# Designing a minibinder against a scallop methyltransferase-like protein

A surface that mixes hydrophobic patches with charges of both signs poses a double problem. A binder must cover the nonpolar parts while finding partners for the polar groups it shields from water. Such a surface is found on probable methyltransferase-like protein 24 from Pectinidae, shown here by a sequence that may be a single domain. No binding was measured: all structures and outcomes come from computational prediction.

Target sequence: MNLFMTDHSYDSIDIDSIKPPWAMCFSKLLLSSQVHCKQLVRIGDVDDGGWEVCDDPENRPSRSCLVYSFGVANDWTFDDEVSRVYGCEVHSFDPSIGLKDHKRSDKITFHNLGLWEKPKGKRGKWDMMNMAEIIEMLGHKGKIIDILKMDIEAMEFGVISSMVTSGVLKNIRQLDFEFHGGPNFKEDIRSKLIPLRGLYEHGFRLFWSHPNIKGVNPTLFSVTGRQLSTCNENYFLNTNLRKL

Starting minibinder: MKEARMLSKDRFEIIIKFIEGDVTPKEWKEILDFFEALVRLFRKEPMDSEAQELFQDMQFDVVFLPELDREDKRELVKNLRKLRQILAEKHGI

Backbone model:
């Protein structure tokens, strides 16, 4: 990996030339930074639960910022700090933690609701909506979402694909998501390339990515062979929404 | 602080020595712990842009350490020495 990240479309990637271990190759080839963020700041917990924000003037949340936070899991440190530091209106979503809809604070509203790629429905006992439906429900059609954060248990790529086709990406300033594991097979790599191309084509560029170092267990690896994958947090900014 | 003790010049050289050899699981654990200290540093203090870019790449190198060939390990060591230099010169570490 070189020190000067270059913009690339993913179209020139020869999937058939990628060799095992696919998780390493996917991470080093496809999740390298495409643009530089000078003011990379951690919001929330310094360990698990916090997320990076690009605070460069052209990319930072606006004064009347709007944040959607999916996957709270009883860790409010990001949602609390982003509302405190930037003054953002925050909508927090998690169908899995047994909380009813409520106001957490003057700027934070919690929704007992999950995000997926499908039309509104149920996943077991969880109420689920896609991003376009959530935006409409909250009356935010046409509004800039300054940060969209997704930690939704492996549904992130499907949701990204849904957002590409529904046209909601144009209003998102920074997009953060965790994905679990790397591809184990060439077809899995192909399925992840499609949503990444969609982000690229809509002006999104990765400015930061990191593995979960704490998730690596060298003793377990030595007994079982290889760590198949790691969880990675990925951070994109929308170059079409840069402020002057 | 724990991060400052973990990030001393002597500790960098120990970590480099582990990477250059046949890394045992215990040594890999120590390398990962060292990188966790770097992660916390990068999250608490604004870092030089070059240090930031070097560090992003190195995080992926260490989680895949057993799969690095000799050339990959040489590049990792080179980058780690460069990072140490930047931290000492620009961040007082």
């Amino acid at each position: 990996m070189n020190l000067f990240m270059t913009d690339h479309s993913y179209d020139s990637i020869d999937i058939d030339s990628i060799k095992p271990p696919w998780a390493m190759c996917f991470s080093k080839l496809l999740l390298s930074s495409q643009v530089h963020c000078k003011q990379l700041v951690r919001i929330g917990d310094v360990d698990d639960g916090g997320w990076e924000v690009c605070d460069d003037p052209e990319n930072r949340p606006s004064r009347s910022c709007l944040v959607y936070s999916f996957g709270v899991a009883n860790d409010w440190t990001f949602d609390d700090e982003v509302s405190r530091v930037y003054g953002c209106e925050v909508h927090s979503f998690d169908p899995s933690i047994g909380l009813k809809d409520h106001k957490r604070s003057d700027k934070i509203t919690f929704h007992n609701l999950g995000l997926w790629e499908k039309p509104k429905g149920k996943r077991g006992k969880w109420d689920m909506m896609n991003m376009a439906e959530i935006i409409e429900m909250l009356g935010h059609k046409g509004k800039i979402i300054d940060i969209l954060k997704m930690d939704i248990e492996a549904m992130e790529f499907g949701v990204i694909s849904s957002m590409v086709t529904s046209g909601v990406l144009k209003n998102i300033r920074q997009l953060d998501f965790e994905f679990h594991g790397g591809p184990n097979f060439k077809e899995d790599i192909r399925s992840k390339l499609i949503p990444l191309r969609g982000l690229y084509e809509h002006g999104f560029r990765l400015f930061w990515s990191h593995p979960n170092i704490k998730g690596v267990n060298p003793t377990l690896f030595s007994v079982t062979g290889r760590q198949l994958s790691t969880c990675n947090e990925n951070y994109f900014l929308n170059t079409n929404l840069r402020k002057l | 602080m724990k991060e400052a003790r973990m990030l001393s010049k002597d500790r960098f050289e120990i970590i480099i020595k582990f990477i250059e050899g046949d890394v045992t699981p215990k040594e890999w654990k120590e390398i990962l712990d060292f990188f966790e200290a770097l992660v916390r540093l990068f999250r608490k203090e604004p870092m030089d842009s070059e240090a930031q870019e070097l560090f992003q790449d190195m995080q992926f190198d260490v989680v895949f350490l057993p799969e690095l060939d000799r050339e990959d390990k040489r590049e990792l060591v080179k980058n780690l020495r460069k990072l140490r230099q930047i931290l000492a010169e620009k961040h007082g570490i």

The 93-residue binder meets the target mainly through its third and fourth helices. Each variant is made from the current lead and compared with it, beginning with the starting design.

## R43N

The R43N substitution sharply decreases the binder's predicted affinity. In helix 3, R43 forms a salt bridge with target E52 and hydrogen bonds with target H210 and the V46 backbone, despite lying near the target's positive R42. Asparagine keeps the backbone bond and the packing on target R42 and V46. Short and neutral, it loses the links to E52 and H210, which probably explains the decline.

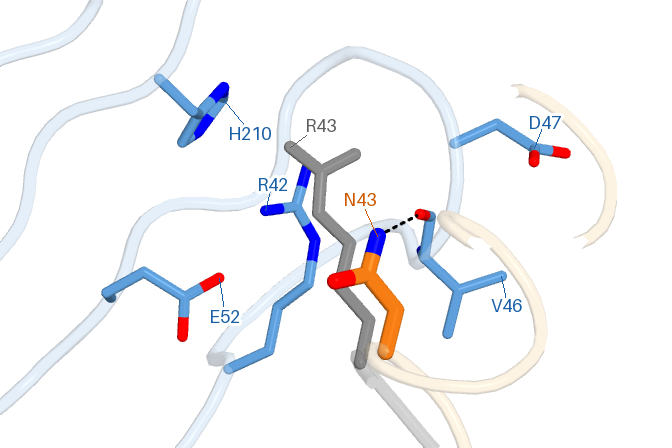
R43N beside target R42, V46, E52 and H210, with the old side chain in gray, the new one in orange and target residues in blue. These views use one predicted model apiece and draw its polar contacts as dashes; the text counts only contacts that most of the models share.

## R40E/F60R/F64L

For R40E/F60R/F64L, the computed call is much worse. In helix 3, R40E replaces a salt bridge to target D47 with a pairing of like charges. In helix 4, F60 nestles against target S27, S209, H210, P211 and N232, whereas arginine only grazes the surface. L64 still meets target A23 and M24 but loses T230. Any of the three could contribute.

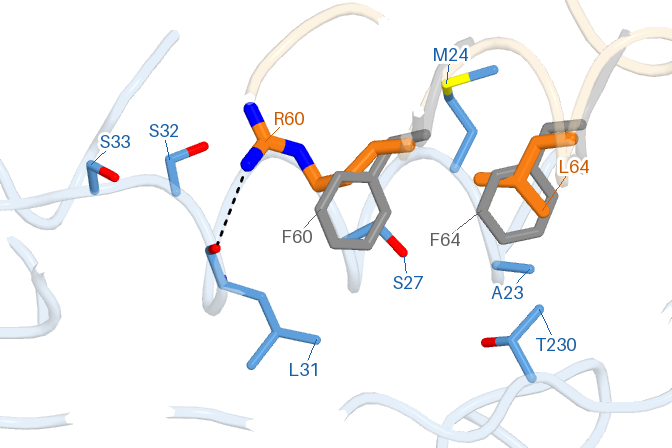
F60R and F64L near target A23, M24, S27, L31 and T230.

## R43M

In the model, variant R43M behaves as a severely compromised binder. Methionine is long and flexible enough to lie against target L40, R42, E52 and W208, but it forms none of arginine's polar bonds. Nonpolar contact appears to be a poor exchange for them.

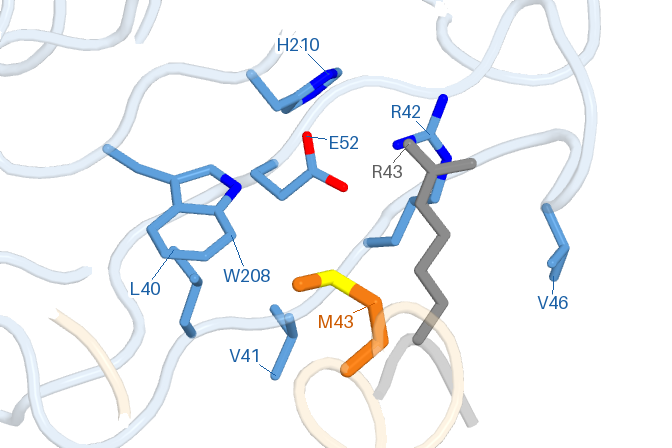
R43M among target L40, R42, E52 and W208.

## R43F

In silico, the affinity of R43F declines relative to the current lead. The ring rests on target L40, V41, R42 and E52, again without a salt bridge or hydrogen bonds. Its broad face may compensate in part, though the contacts do not establish why it fares less badly than methionine.

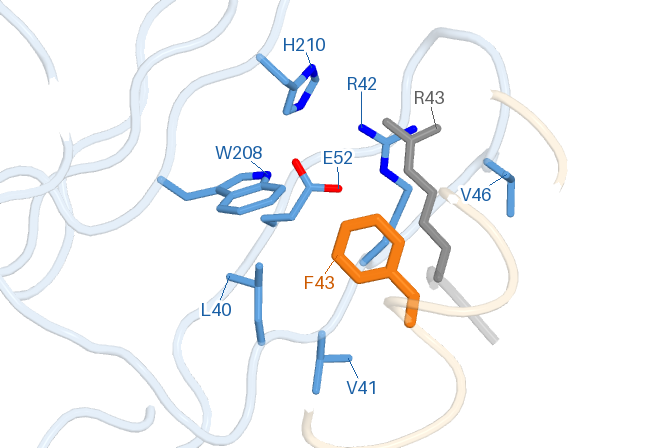
R43F with target L40, V41, R42 and E52.

## Q56T

The Q56T substitution lowers the predicted affinity. From helix 4, glutamine hydrogen-bonds to target S33 and lies against target W208. The shorter threonine merely brushes target W208 and S209, suggesting that this position needs reach. Binder S49 also loses its hydrogen bond to target H36.

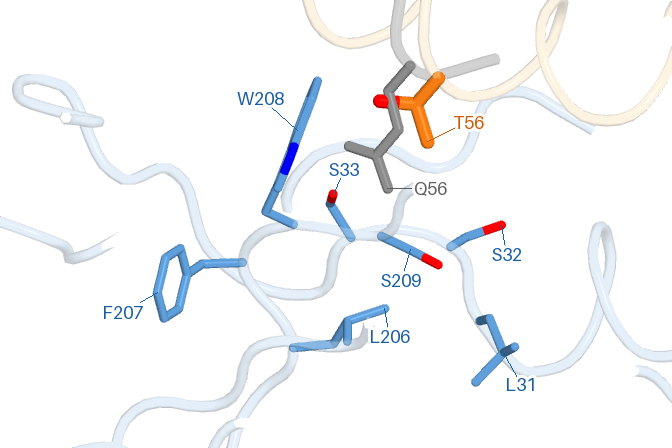
Q56T near target S33, W208 and S209.

## R43I

The predicted verdict on R43I is much worse. Isoleucine touches target R42 and E52 but supplies neither a charge nor a side-chain hydrogen bond. As with the earlier replacements, the target's carboxylate loses its positive partner.

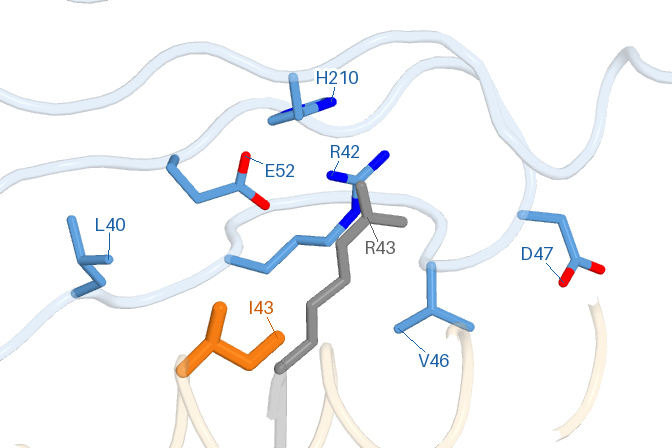
R43I beside target R42, V46, E52 and H210.

## F55N/Q59I/F60V

Variant F55N/Q59I/F60V is modelled as a far weaker binder. All three positions lie in helix 4. N55 loses phenylalanine's faint contact with target W208, while I59 adds target H210 to glutamine's contacts with P211 and I213. V60 keeps target S27 and P211 and picks up K28 and L31, but leaves S209, H210 and N232. Removing that ring is a plausible cause, although it is not tested alone.

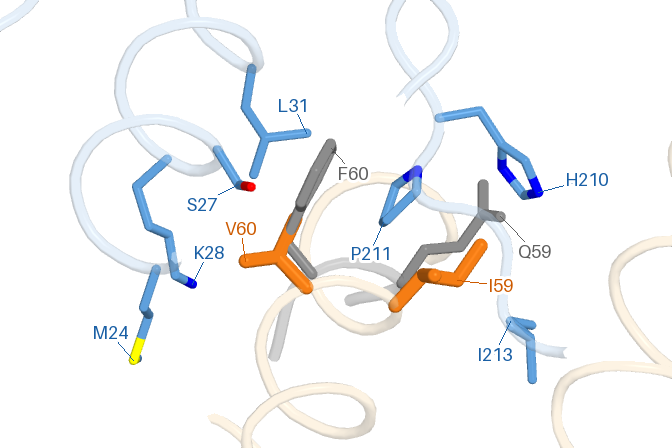
Q59I and F60V with target S27, K28, L31, H210, P211 and I213.

## V39T/P46Q/Q52R

The computed affinity of V39T/P46Q/Q52R improves over the current lead. In helix 3, valine only skims target I213, whereas T39 settles against target H210. In the following loop, proline makes no lasting contact, but Q46 hydrogen-bonds to the backbone of target L40. In helix 4, R52 preserves glutamine's bond to the target C37 backbone and its contact with L40, and extends to W208.

Each substitution adds contact, so none can take sole credit. All three are carried forward in the new lead.

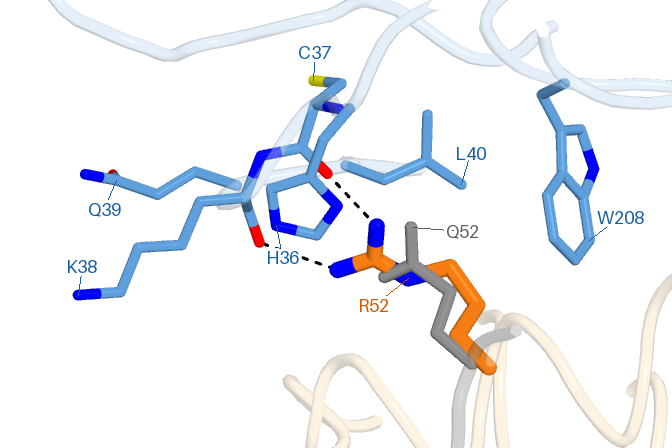
Q52R near target C37, L40 and W208.

## F55Q

Introducing F55Q reduces the predicted affinity. In the current lead, F55 rests against target W208. Glutamine does too, but an amide is probably a poorer partner for tryptophan than an aromatic ring is. Hydrogen bonds from binder E36 to the target K214 backbone and from binder S49 to target H36 also disappear.

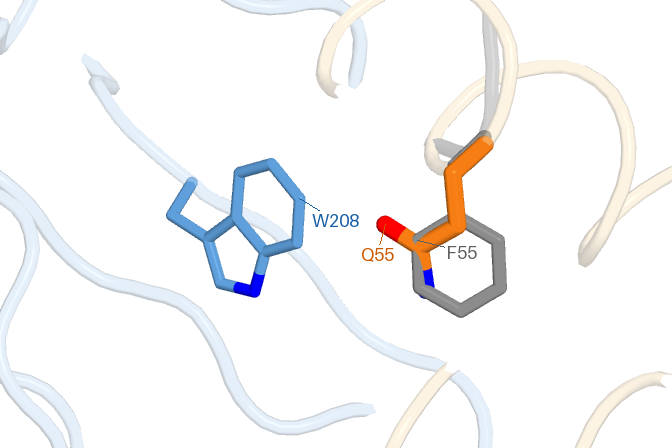
F55Q beside target W208.

## R43L/K44N/D57N

For R43L/K44N/D57N, the prediction is much worse. Leucine touches target R42 and E52 without arginine's polar bonds, and the adjacent N44 loses lysine's contact with target V46. In helix 4, D57N reduces a salt bridge with target K28 to a hydrogen bond. The earlier variants suggest that losing R43 could suffice, leaving the cost of the other two unknown.

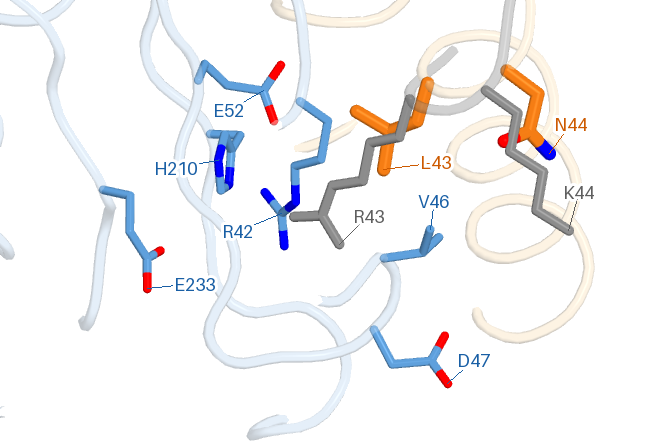
R43L and K44N near target R42, V46, E52 and H210.

## E36M

Variant E36M is predicted to bind about as well as the current lead. In helix 3, glutamate lies along target I213 and K214 and bonds to the K214 backbone. Methionine gives up that bond, keeps the packing and adds target D47. Covering this surface may matter more than carrying a charge. The lead retains E36.

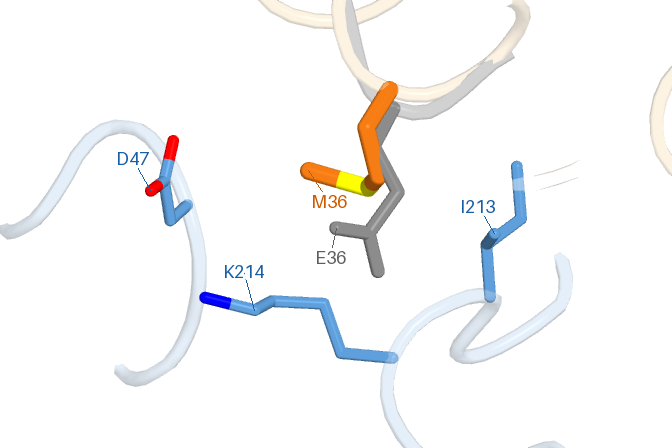
E36M with target D47, I213 and K214.

## R40T/K44L/P66E

In silico, R40T/K44L/P66E falls below the current lead in affinity. T40 loses the salt bridge to target D47 and makes no stable contact. L44 still meets target V46, and E66, in helix 4, still meets target F221. The missing salt bridge is the clearest change, but placing a charge against a phenyl ring may also carry a cost.

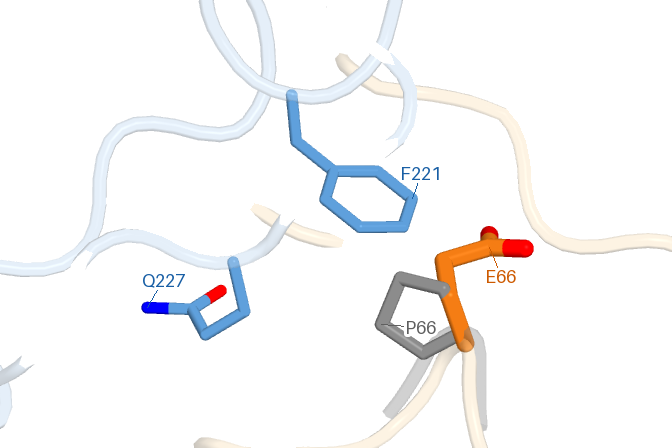
P66E near target F221 and Q227.

## W28K

The W28K substitution greatly decreases the predicted affinity. From helix 3, tryptophan covers a hydrophobic patch formed by target V216, P218 and F221. Lysine finds no lasting contact there, and binder P25 and L32 also lose contacts with the patch. The large ring therefore seems to anchor its neighbors as well.

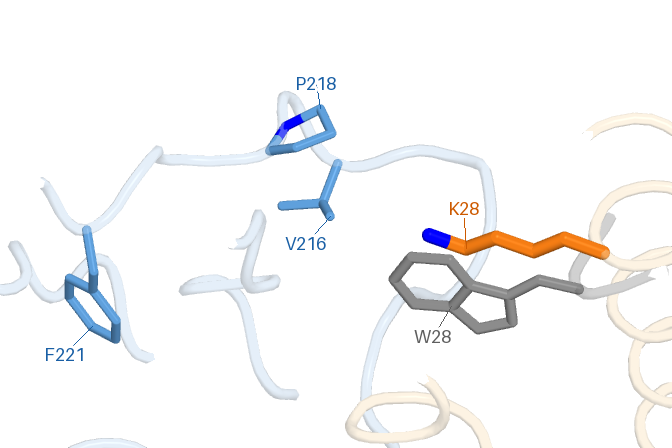
W28K at target V216, P218 and F221.

## Q59S

For Q59S, the computed call is better. In the current lead, Q59 hydrogen-bonds to target H210 and the S209 backbone and touches P211. Serine keeps only the P211 contact, yet binder T39 now hydrogen-bonds to target H210, and binder F55 and F60 pack against it. Binder R43 loses its own bond to that histidine.

The smaller side chain apparently lets its neighbors fit more closely around target H210. Q59S is carried forward.

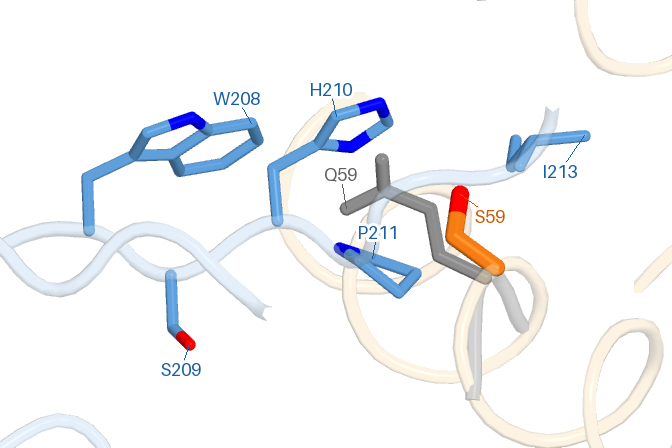
Q59S near target S209, H210 and P211.

## F35Y/D61A/F64M

Variant F35Y/D61A/F64M behaves as a much poorer binder in the model. In helix 3, F35 only grazes target I213, while tyrosine packs on it and hydrogen-bonds to target H210, to which binder T39 loses its bond. In helix 4, D61A removes a salt bridge with target K28. M64 keeps target A23 but trades M24, S27 and L228 for P21 and Q227. The new hydrogen bond seems not to repay these losses, whose individual costs are unresolved.

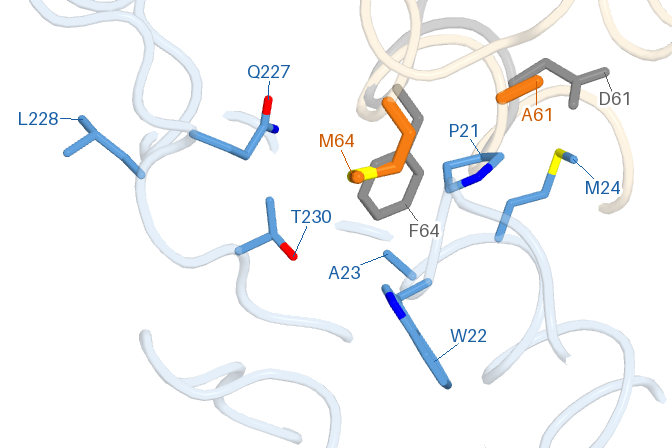
D61A and F64M near target P21, A23, M24, Q227 and L228.

## The resulting design

The best design overall is V39T/P46Q/Q52R/Q59S. It is predicted to bind better than the starting design, and its interface is modelled with confidence.

Final sequence: MKEARMLSKDRFEIIIKFIEGDVTPKEWKEILDFFEALTRLFRKEQMDSEARELFQDMSFDVVFLPELDREDKRELVKNLRKLRQILAEKHGI

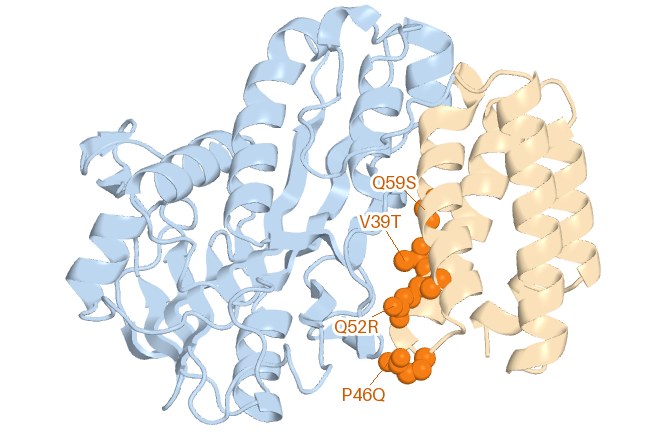
The whole final complex, with the target in pale blue, the binder in pale orange and the side chains that differ from the start as orange spheres.

## What this target wants from a binder

The predictions most clearly favor tryptophan at binder position 28, over target V216, P218 and F221, and arginine at 43, paired with target E52. The best design lacks the bond between binder R43 and target H210, so the salt bridge is probably the more important of those two interactions.

Around target W208 and H210, they favor an aromatic ring at binder position 55, glutamine's reach at 56 and a small serine at 59. Binder T39, Q46 and R52 help as a group, while position 36 accepts glutamate or methionine.

Weaker evidence, drawn from combined substitutions, supports phenylalanine at binder positions 60 and 64, a positive charge at 40 facing target D47, and acids at 57 and 61 facing target K28. The changes to avoid, on these predictions, are neutralizing binder R43, exchanging interface rings for polar side chains, and breaking salt bridges.